The target is the RNA polymerase sigma-70 domain-containing protein from Pseudomonadota.

Target sequence: MREDSTRRLQLALEGLDERSRDILQRRWLADSKETLHDLADVYGVSAERIRQLEKNAMKKLRQKMGEPMVA

Starting nanobody sequence: EVQLLESGGGLVQPGGSLRLSCAASGFTFSSYNMSWVRQAPGKGPEWVSGIHYFFRLTYYADSVKGRFTISRDNSKNTLYLQMNSLRAEDTAVYYCARDDSDRDLGYLDYRGQGTLVTVSS

Computed backbone of the complex, before any changes:
Amino acid sequence: MREDSTRRLQLALEGLDERSRDILQRRWLADSKETLHDLADVYGVSAERIRQLEKNAMKKLRQKMGEPMVA
Amino acid sequence: EVQLLESGGGLVQPGGSLRLSCAASGFTFSSYNMSWVRQAPGKGPEWVSGIHYFFRLTYYADSVKGRFTISRDNSKNTLYLQMNSLRAEDTAVYYCARDDSDRDLGYLDYRGQGTLVTVSS
């Protein structure tokens, strides 16, 4: 169950460009999730720019997985 | 228009359990992070728990971690909060809240009317 969803997620993440994957990993998937402002500092861009990059990354991830993870 | 309607509150003894439900309408529920927020009498609002719309990862305030479980059923447009091992300090009005999906958890743009939970001997 969780392992199947985790496998699907890992495969989909591997299909993303490095920046998109890093943003999703740091924002939601790491043990210590980071805020938009945290990543803005890391990437040297605005928080709004990080928000847009995350939105695009989620779109790509959704296209690769087809459906959300099972809760 | 966005509507969030909480239910399941009531009077319960310490150590007891309650399950709260929140019926959502007026928006694409499956596309939003959702949270529970509570407000004890005479105090400010306190974020309790959140759940990511896609990853289904769950997050909890330290005060409820291990006792409360957030979940969602996108087919029913419903958010849940299972509350176990309830304590007097959990007494509050509990609100279902929609997070701004484009922001961090806790940036709430809508909340419901609330449901009262009273934990008392």
């Amino acid at each position: 169950m969780r392992e199947d969803s985790t496998r699907r997620l890992q495969l989909a993440l591997e299909g993303l460009d490095e920046r998109s994957r890093d943003i999703l990993q740091r924002r939601w998937l790491a043990d210590s999730k980071e805020t938009l402002h945290d990543l803005a500092d890391v990437y040297g861009v605005s928080a709004e720019r990080i928000r847009q990059l995350e939105k695009n990354a989620m779109k790509k991830l959704r296209q690769k997985m087809g459906e959300p993870m099972v809760a | 228009e966005v509507q969030l309607l909480e239910s399941g509150g009531g009077l319960v003894q310490p150590g007891g359990s309650l399950r709260l439900s929140c019926a959502a309408s007026g928006f694409t529920f499956s596309s939003y992070n959702m949270s529970w927020v509570r407000q004890a009498p005479g105090k400010g609002p306190e974020w309790v728990s959140g759940i990511h719309y896609f990853f289904r990862l769950t997050y909890y305030a330290d005060s409820v971690k291990g006792r409360f479980t957030i979940s969602r059923d996108n087919s029913k447009n419903t958010l849940y909060l299972q509350m176990n091992s309830l304590r007097a300090e959990d007494t509050a009005v509990y609100y279902c809240a929609r997070d701004d999906s484009d922001r961090d958890l806790g940036y709430l743009d809508y909340r419901g009317q609330g449901t009262l939970v009273t934990v008392s001997s």

All structures and outcomes here are computed predictions, untested by experiment.

## Variant 1: position 105

Changing the binder's leucine 105 to tyrosine, in CDR3 (numbering is sequential along each chain), leaves the predicted hold on the target about as it was. Neither version settles into a reliable pose, so there are no contacts to compare. The starting sequence remains the working design.

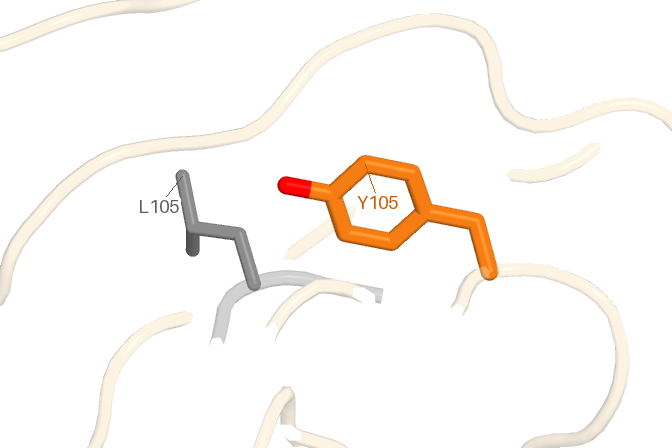
Leucine 105 to tyrosine, with the old side chain gray and the new one orange; target residues, blue in the close-ups, are too distant to be drawn here. Dashes in these pictures mark polar contacts in a single prediction; only those that persist from model to model count as bonds in the text.

## Variant 2: position 31

The predicted effect of serine 31 to aspartate, in CDR1, is strongly favorable for binding. The binder now takes a defined pose, with Asp31 forming a salt bridge to the target's Arg62. That charge pairing, which neutral serine cannot offer, plausibly helps fix the orientation. This becomes the working design.

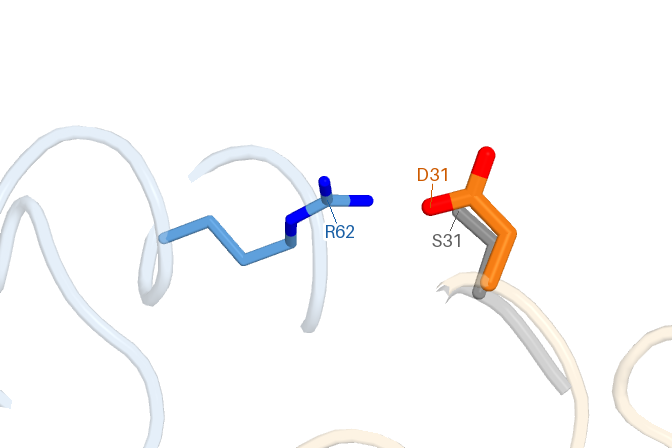
Serine 31 to aspartate, with the target's Arg62.

## Variant 3: positions 53 and 103

Changing tyrosine 53 to tryptophan and arginine 103 to serine yields a binder expected to grip less firmly than the working design. In CDR2, Trp53 rests against the target's Met58 and Arg62, which tyrosine only grazes. In CDR3, Ser103 escapes a like charge at the target's Arg51, but gives up packing there and on Leu36, and merely brushes Trp28 and Lys33. The binder's Leu57 also leaves the target's Leu29. The cost cannot be assigned to either change, and both are dropped.

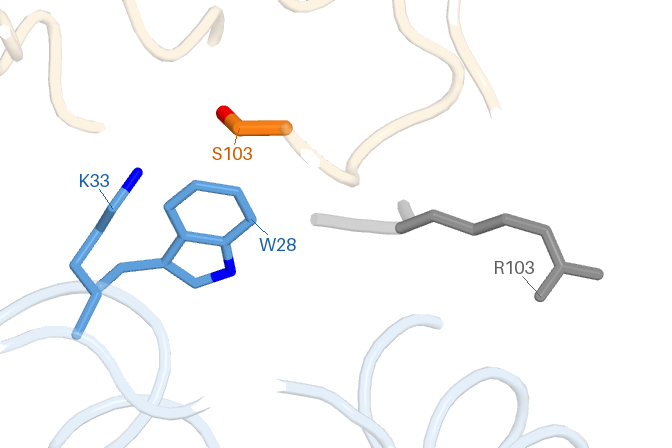
Arginine 103 to serine, with the target's Trp28 and Lys33.

## Variant 4: position 105

Leucine 105 to proline loosens the modelled hold. Leucine lies against the target's Trp28, whereas proline finds no lasting partner. Other contacts rearrange: the binder's Asp102 gains a salt bridge to the target's Arg27, while the binder's Tyr59 loses its hydrogen bond to the Trp28 backbone. Proline may be reshaping CDR3 as well as removing a contact. Leucine stays.

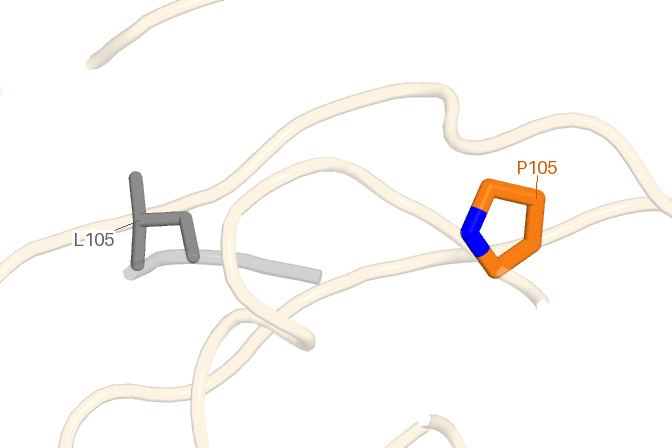
Leucine 105 to proline, with no target residue near enough to draw.

## Variant 5: position 55

The computed effect of phenylalanine 55 to isoleucine is severely detrimental, and the change is discarded. This CDR2 ring sits among the target's Leu9, Trp28, Leu29, Met58 and Leu61; with isoleucine, the binder has no dependable placement. Both residues are hydrophobic, so the pocket probably needs the ring's size and flat shape.

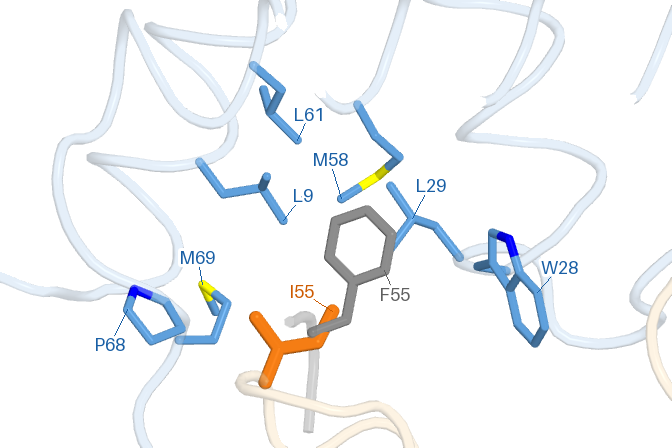
Phenylalanine 55 to isoleucine, with target residues including Leu9, Trp28, Leu29, Met58 and Leu61.

## Variant 6: position 105

Leucine 105 to methionine gives a binder predicted to grip about as firmly as the working design. Methionine keeps the contact with the target's Trp28, as suits a flexible, nonpolar side chain of similar size. The working design is unchanged.

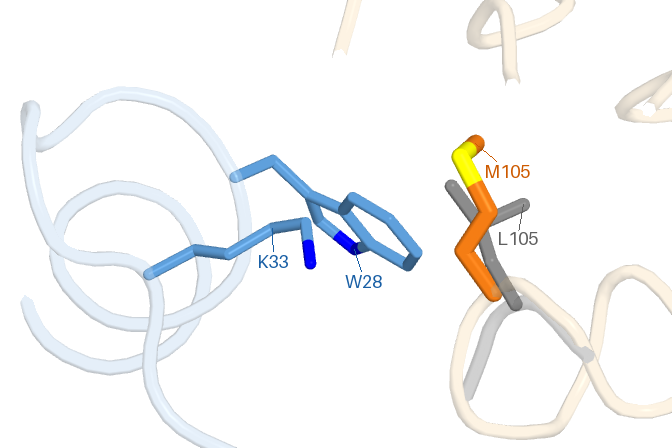
Leucine 105 to methionine, with the target's Trp28 and Lys33.

## Variant 7: position 105

Leucine 105 to isoleucine leaves the predicted hold looser and is not kept. The contact with the target's Trp28 disappears. Isoleucine branches next to the backbone and, like proline, may be unable to reach the ring as leucine and methionine do.

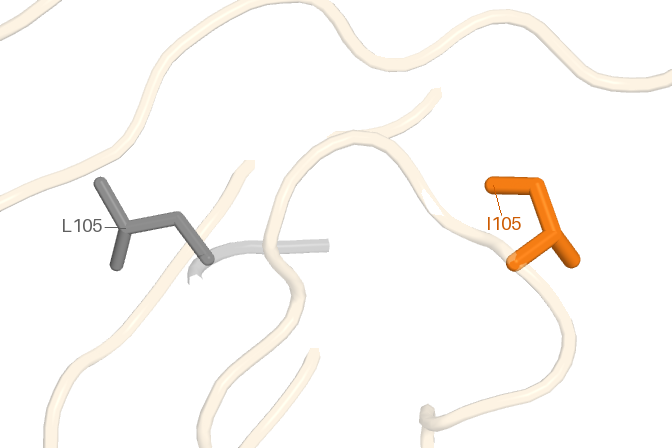
Leucine 105 to isoleucine, with no target residue near enough to draw.

## Variant 8: position 54

Phenylalanine 54 to lysine has a sharply detrimental effect on modelled binding. Phe54, in CDR2, lies against the target's Met58, Leu61, Arg62, Met65, Glu67 and Pro68, and makes a backbone-to-backbone hydrogen bond with Met69. With lysine the pose becomes uncertain, probably because a charged, flexible chain fits this largely nonpolar surface poorly. Phenylalanine stays.

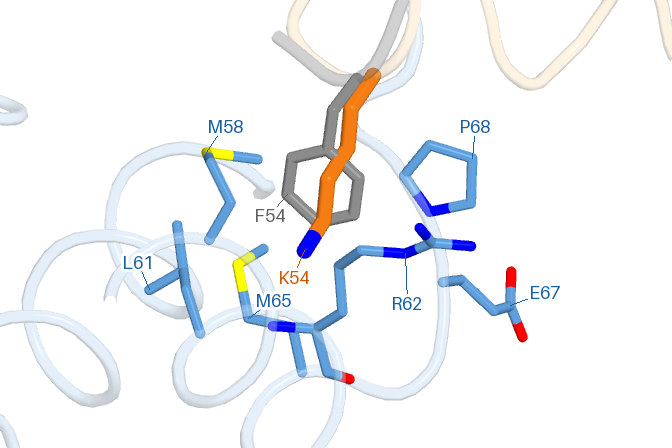
Phenylalanine 54 to lysine, with the target's Met58, Leu61, Arg62, Met65, Glu67 and Pro68.

## Variant 9: position 56

Arginine 56 to isoleucine, in CDR2, yields about the same predicted grip. Both side chains lean on the target's Met69 and Ala71, suggesting that this contact relies on nonpolar atoms and does not need the charge. The working design keeps arginine.

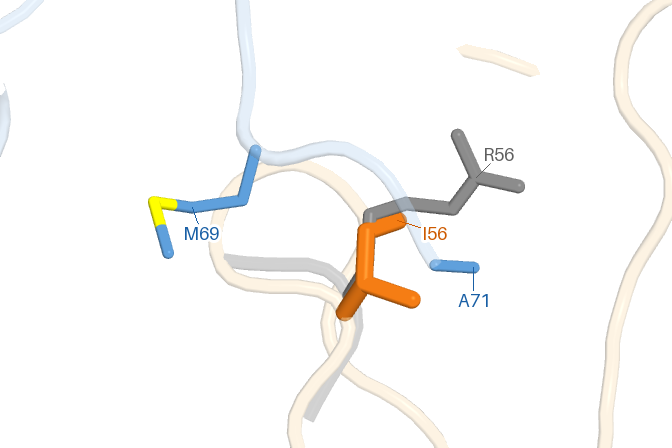
Arginine 56 to isoleucine, with the target's Met69 and Ala71.

## Variant 10: position 52

Histidine 52 to asparagine leaves the computed hold far looser and is set aside. The CDR2 histidine contacts the target's Trp28 and Met58, while the variant has no well-defined pose. Asparagine can mimic some of histidine's hydrogen bonding, but presumably not the packing of its ring.

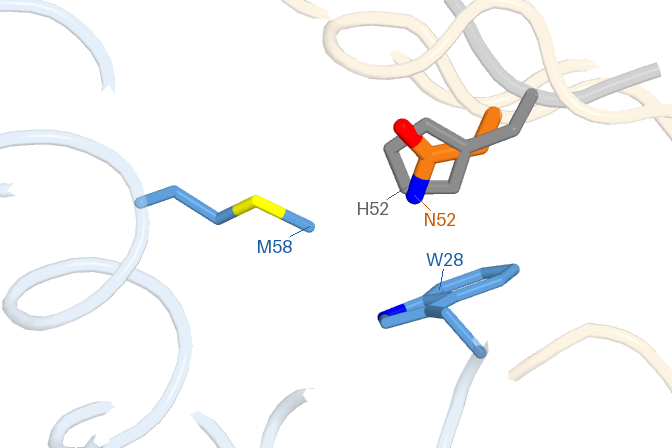
Histidine 52 to asparagine, with the target's Trp28 and Met58.

## Variant 11: positions 54 and 104

The predicted effect of phenylalanine 54 to valine with aspartate 104 to asparagine is strongly detrimental. Valine removes the ring that spans the target from Met58 to Pro68. Asparagine neutralizes a CDR3 residue that forms a salt bridge with the target's Arg27, touches Thr35 and hydrogen-bonds to the Leu36 backbone. No reliable pose remains, and either change could be responsible. Neither is kept.

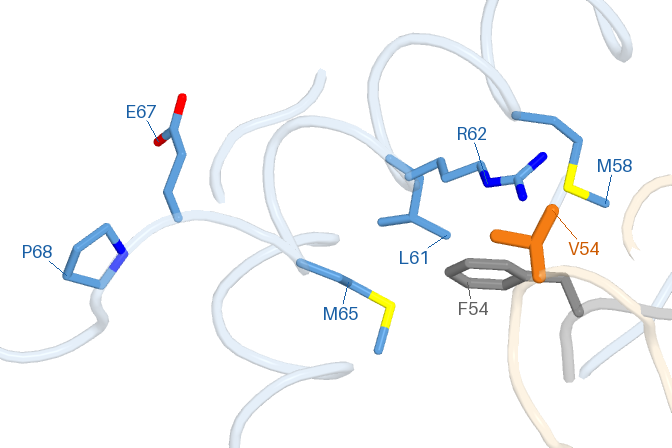
Phenylalanine 54 to valine, with target residues including Met58, Leu61, Met65 and Pro68.

## Variant 12: positions 52 and 55

Histidine 52 to valine with phenylalanine 55 to methionine produces a binder expected to grip far less firmly. Two rings that meet the target's Trp28 and Met58 go at once, and the binder can no longer be placed with confidence. Their shares cannot be separated, though the result agrees with variants 5 and 10. Both rings stay.

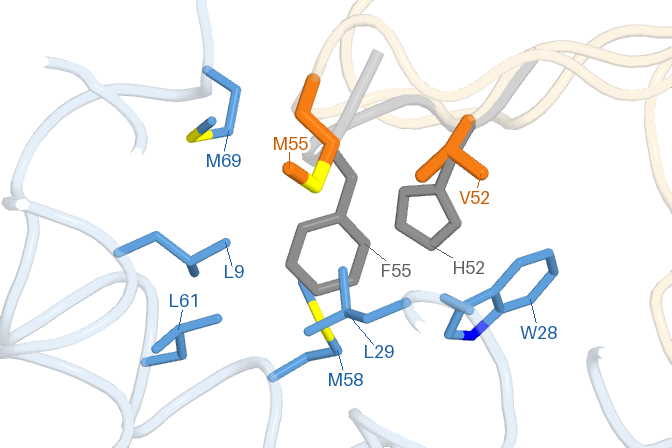
Histidine 52 to valine and phenylalanine 55 to methionine, with target residues including Trp28, Leu29 and Met58.

## Variant 13: position 104

Aspartate 104 to serine makes the predicted hold much looser. Serine keeps none of aspartate's contacts with the target's Arg27, Thr35 and Leu36, and the pose shifts. The binder's Asp100 gains salt bridges to the target's Arg51 and Lys55, while the binder's Arg56, Leu57 and Tyr59 each lose a contact. Asp104 appears to be an anchor that these new charge pairs cannot replace, and it stays.

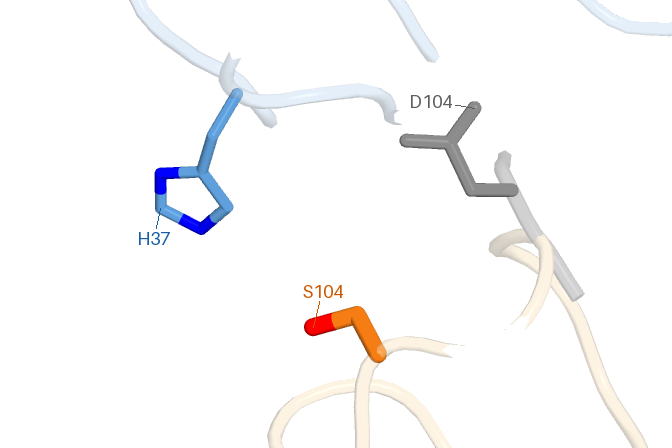
Aspartate 104 to serine, with the target's His37.

## Variant 14: positions 53 and 104

Together, tyrosine 53 to phenylalanine and aspartate 104 to serine are highly detrimental to modelled binding, and no clear pose emerges. Tyr53 only skims the target's Met58, Arg62 and Pro68, and Ser104 is already very costly alone, so this says little about Phe53. Both changes are dropped.

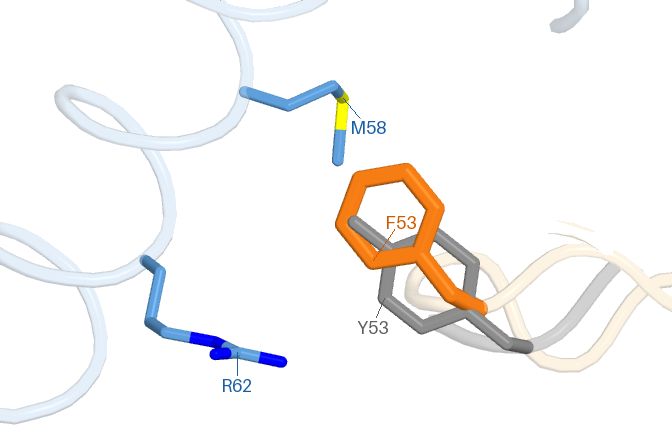
Tyrosine 53 to phenylalanine, with the target's Met58 and Arg62.

## Variant 15: positions 54 and 56

Phenylalanine 54 to isoleucine with arginine 56 to leucine yields a far weaker predicted grip, and neither is carried forward. The pose is too uncertain to show new contacts. Losing the broad packing of Phe54 is the likelier cause, since variant 9 tolerates a nonpolar residue at 56 against the target's Met69 and Ala71.

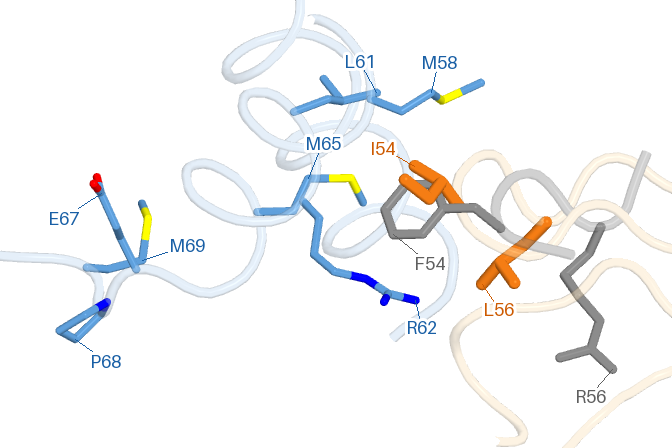
Phenylalanine 54 to isoleucine and arginine 56 to leucine, with target residues including Met58, Leu61, Pro68 and Met69.

## Variant 16: position 103

Arginine 103 to phenylalanine leaves the modelled hold looser. The side chain trades the target's Leu36 and Arg51 for Trp28. The binder's Asp100 and Asp102 gain salt bridges to the target's Arg51 and Arg27 respectively, but its Asp104 loses the target's Arg27 and Thr35. Despite the nearby like charge, arginine may help keep CDR3 in place, and it is retained.

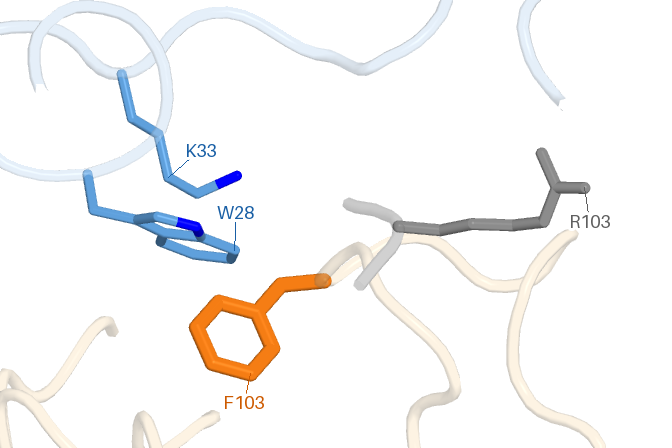
Arginine 103 to phenylalanine, with the target's Trp28 and Lys33.

## Variant 17: positions 101 and 105

The computed effect of serine 101 to proline with leucine 105 to methionine is favorable. Ser101 has no persistent contact, whereas Pro101 lightly touches the target's Trp28 and Glu54; Met105 preserves the packing on Trp28. Methionine alone is neutral in variant 6, which points to proline or the combination. Such light contacts hardly explain the gain, though proline may stiffen CDR3 in a useful shape. Both changes enter the working design.

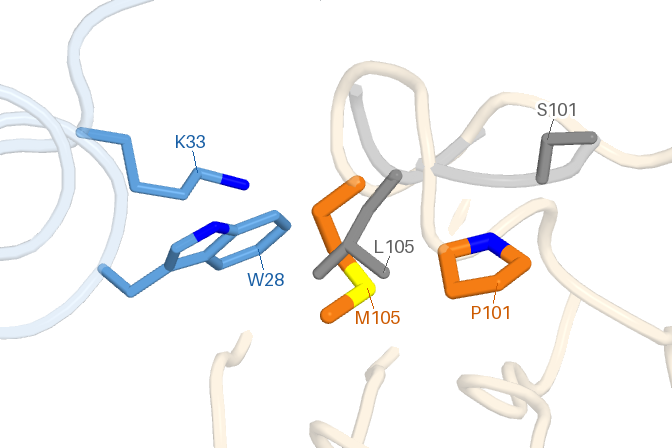
Serine 101 to proline and leucine 105 to methionine, with the target's Trp28 and Lys33.

## Variant 18: positions 56 and 57

Arginine 56 to leucine with leucine 57 to threonine, both in CDR2, gives a binder predicted to grip more firmly than the working design. Leu56 covers the target's Met69, Val70 and Ala71 as arginine does. Thr57 only grazes the target's Trp28 and Leu29, where leucine rests fully against Leu29. The salt bridge from Asp31 to the target's Arg62, absent in variant 17, returns. The pair may let the binder sit better, but neither change can be credited alone. Both are kept.

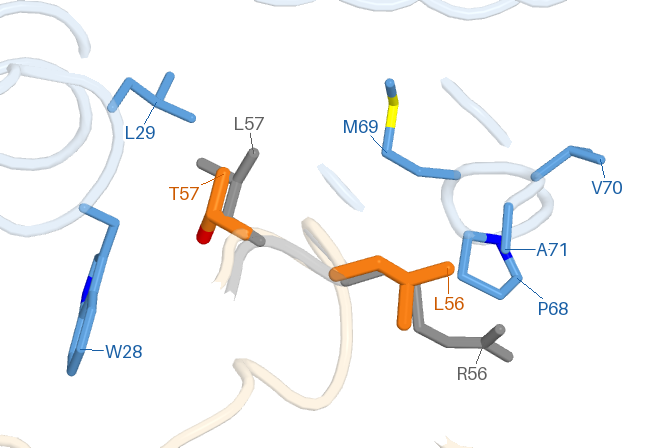
Arginine 56 to leucine and leucine 57 to threonine, with target residues including Trp28, Leu29, Met69, Val70 and Ala71.

## The resulting design

Variant 18 is the best overall and is predicted to bind far better than the start. It carries Asp31, Leu56, Thr57, Pro101 and Met105.

Final sequence: EVQLLESGGGLVQPGGSLRLSCAASGFTFSDYNMSWVRQAPGKGPEWVSGIHYFFLTTYYADSVKGRFTISRDNSKNTLYLQMNSLRAEDTAVYYCARDDPDRDMGYLDYRGQGTLVTVSS

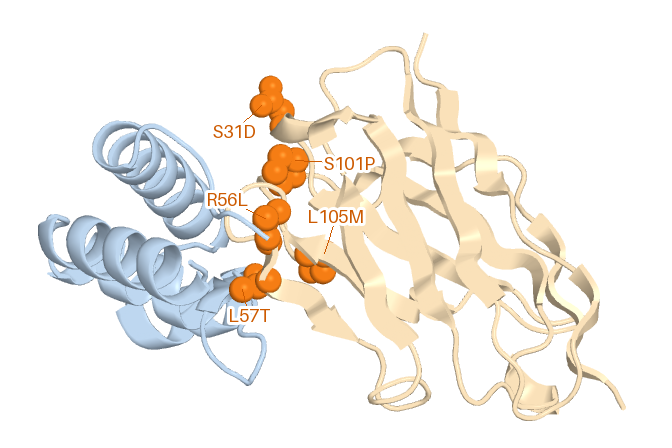
The final complex, with the target pale blue, the binder pale orange and the side chains that differ from the start as orange spheres.

## What this target wants

The predictions favor an aromatic CDR2 against the target's hydrophobic helical surface: Phe55 in the pocket around Trp28, Leu29 and Leu61, Phe54 along the stretch from Met58 to Pro68, and His52 against Trp28. They also favor two acidic anchors on the binder, Asp31 for the target's Arg62 and Asp104 for its Arg27.

Around this core, the binder does best with leucine or methionine at 105, arginine at 103, proline at 101 (tested only with Met105), and Leu56 paired with Thr57. Its Tyr59 hydrogen-bonds to the target's Trp28 backbone and its Asp102 pairs with the target's Lys55, although neither position is varied.

The predictions argue against replacing the rings at 52, 54 or 55 with non-aromatic side chains, even hydrophobic ones, removing the carboxylate at 104, or placing proline or isoleucine at 105. New salt bridges elsewhere do not make up for a displaced Asp104 in these models.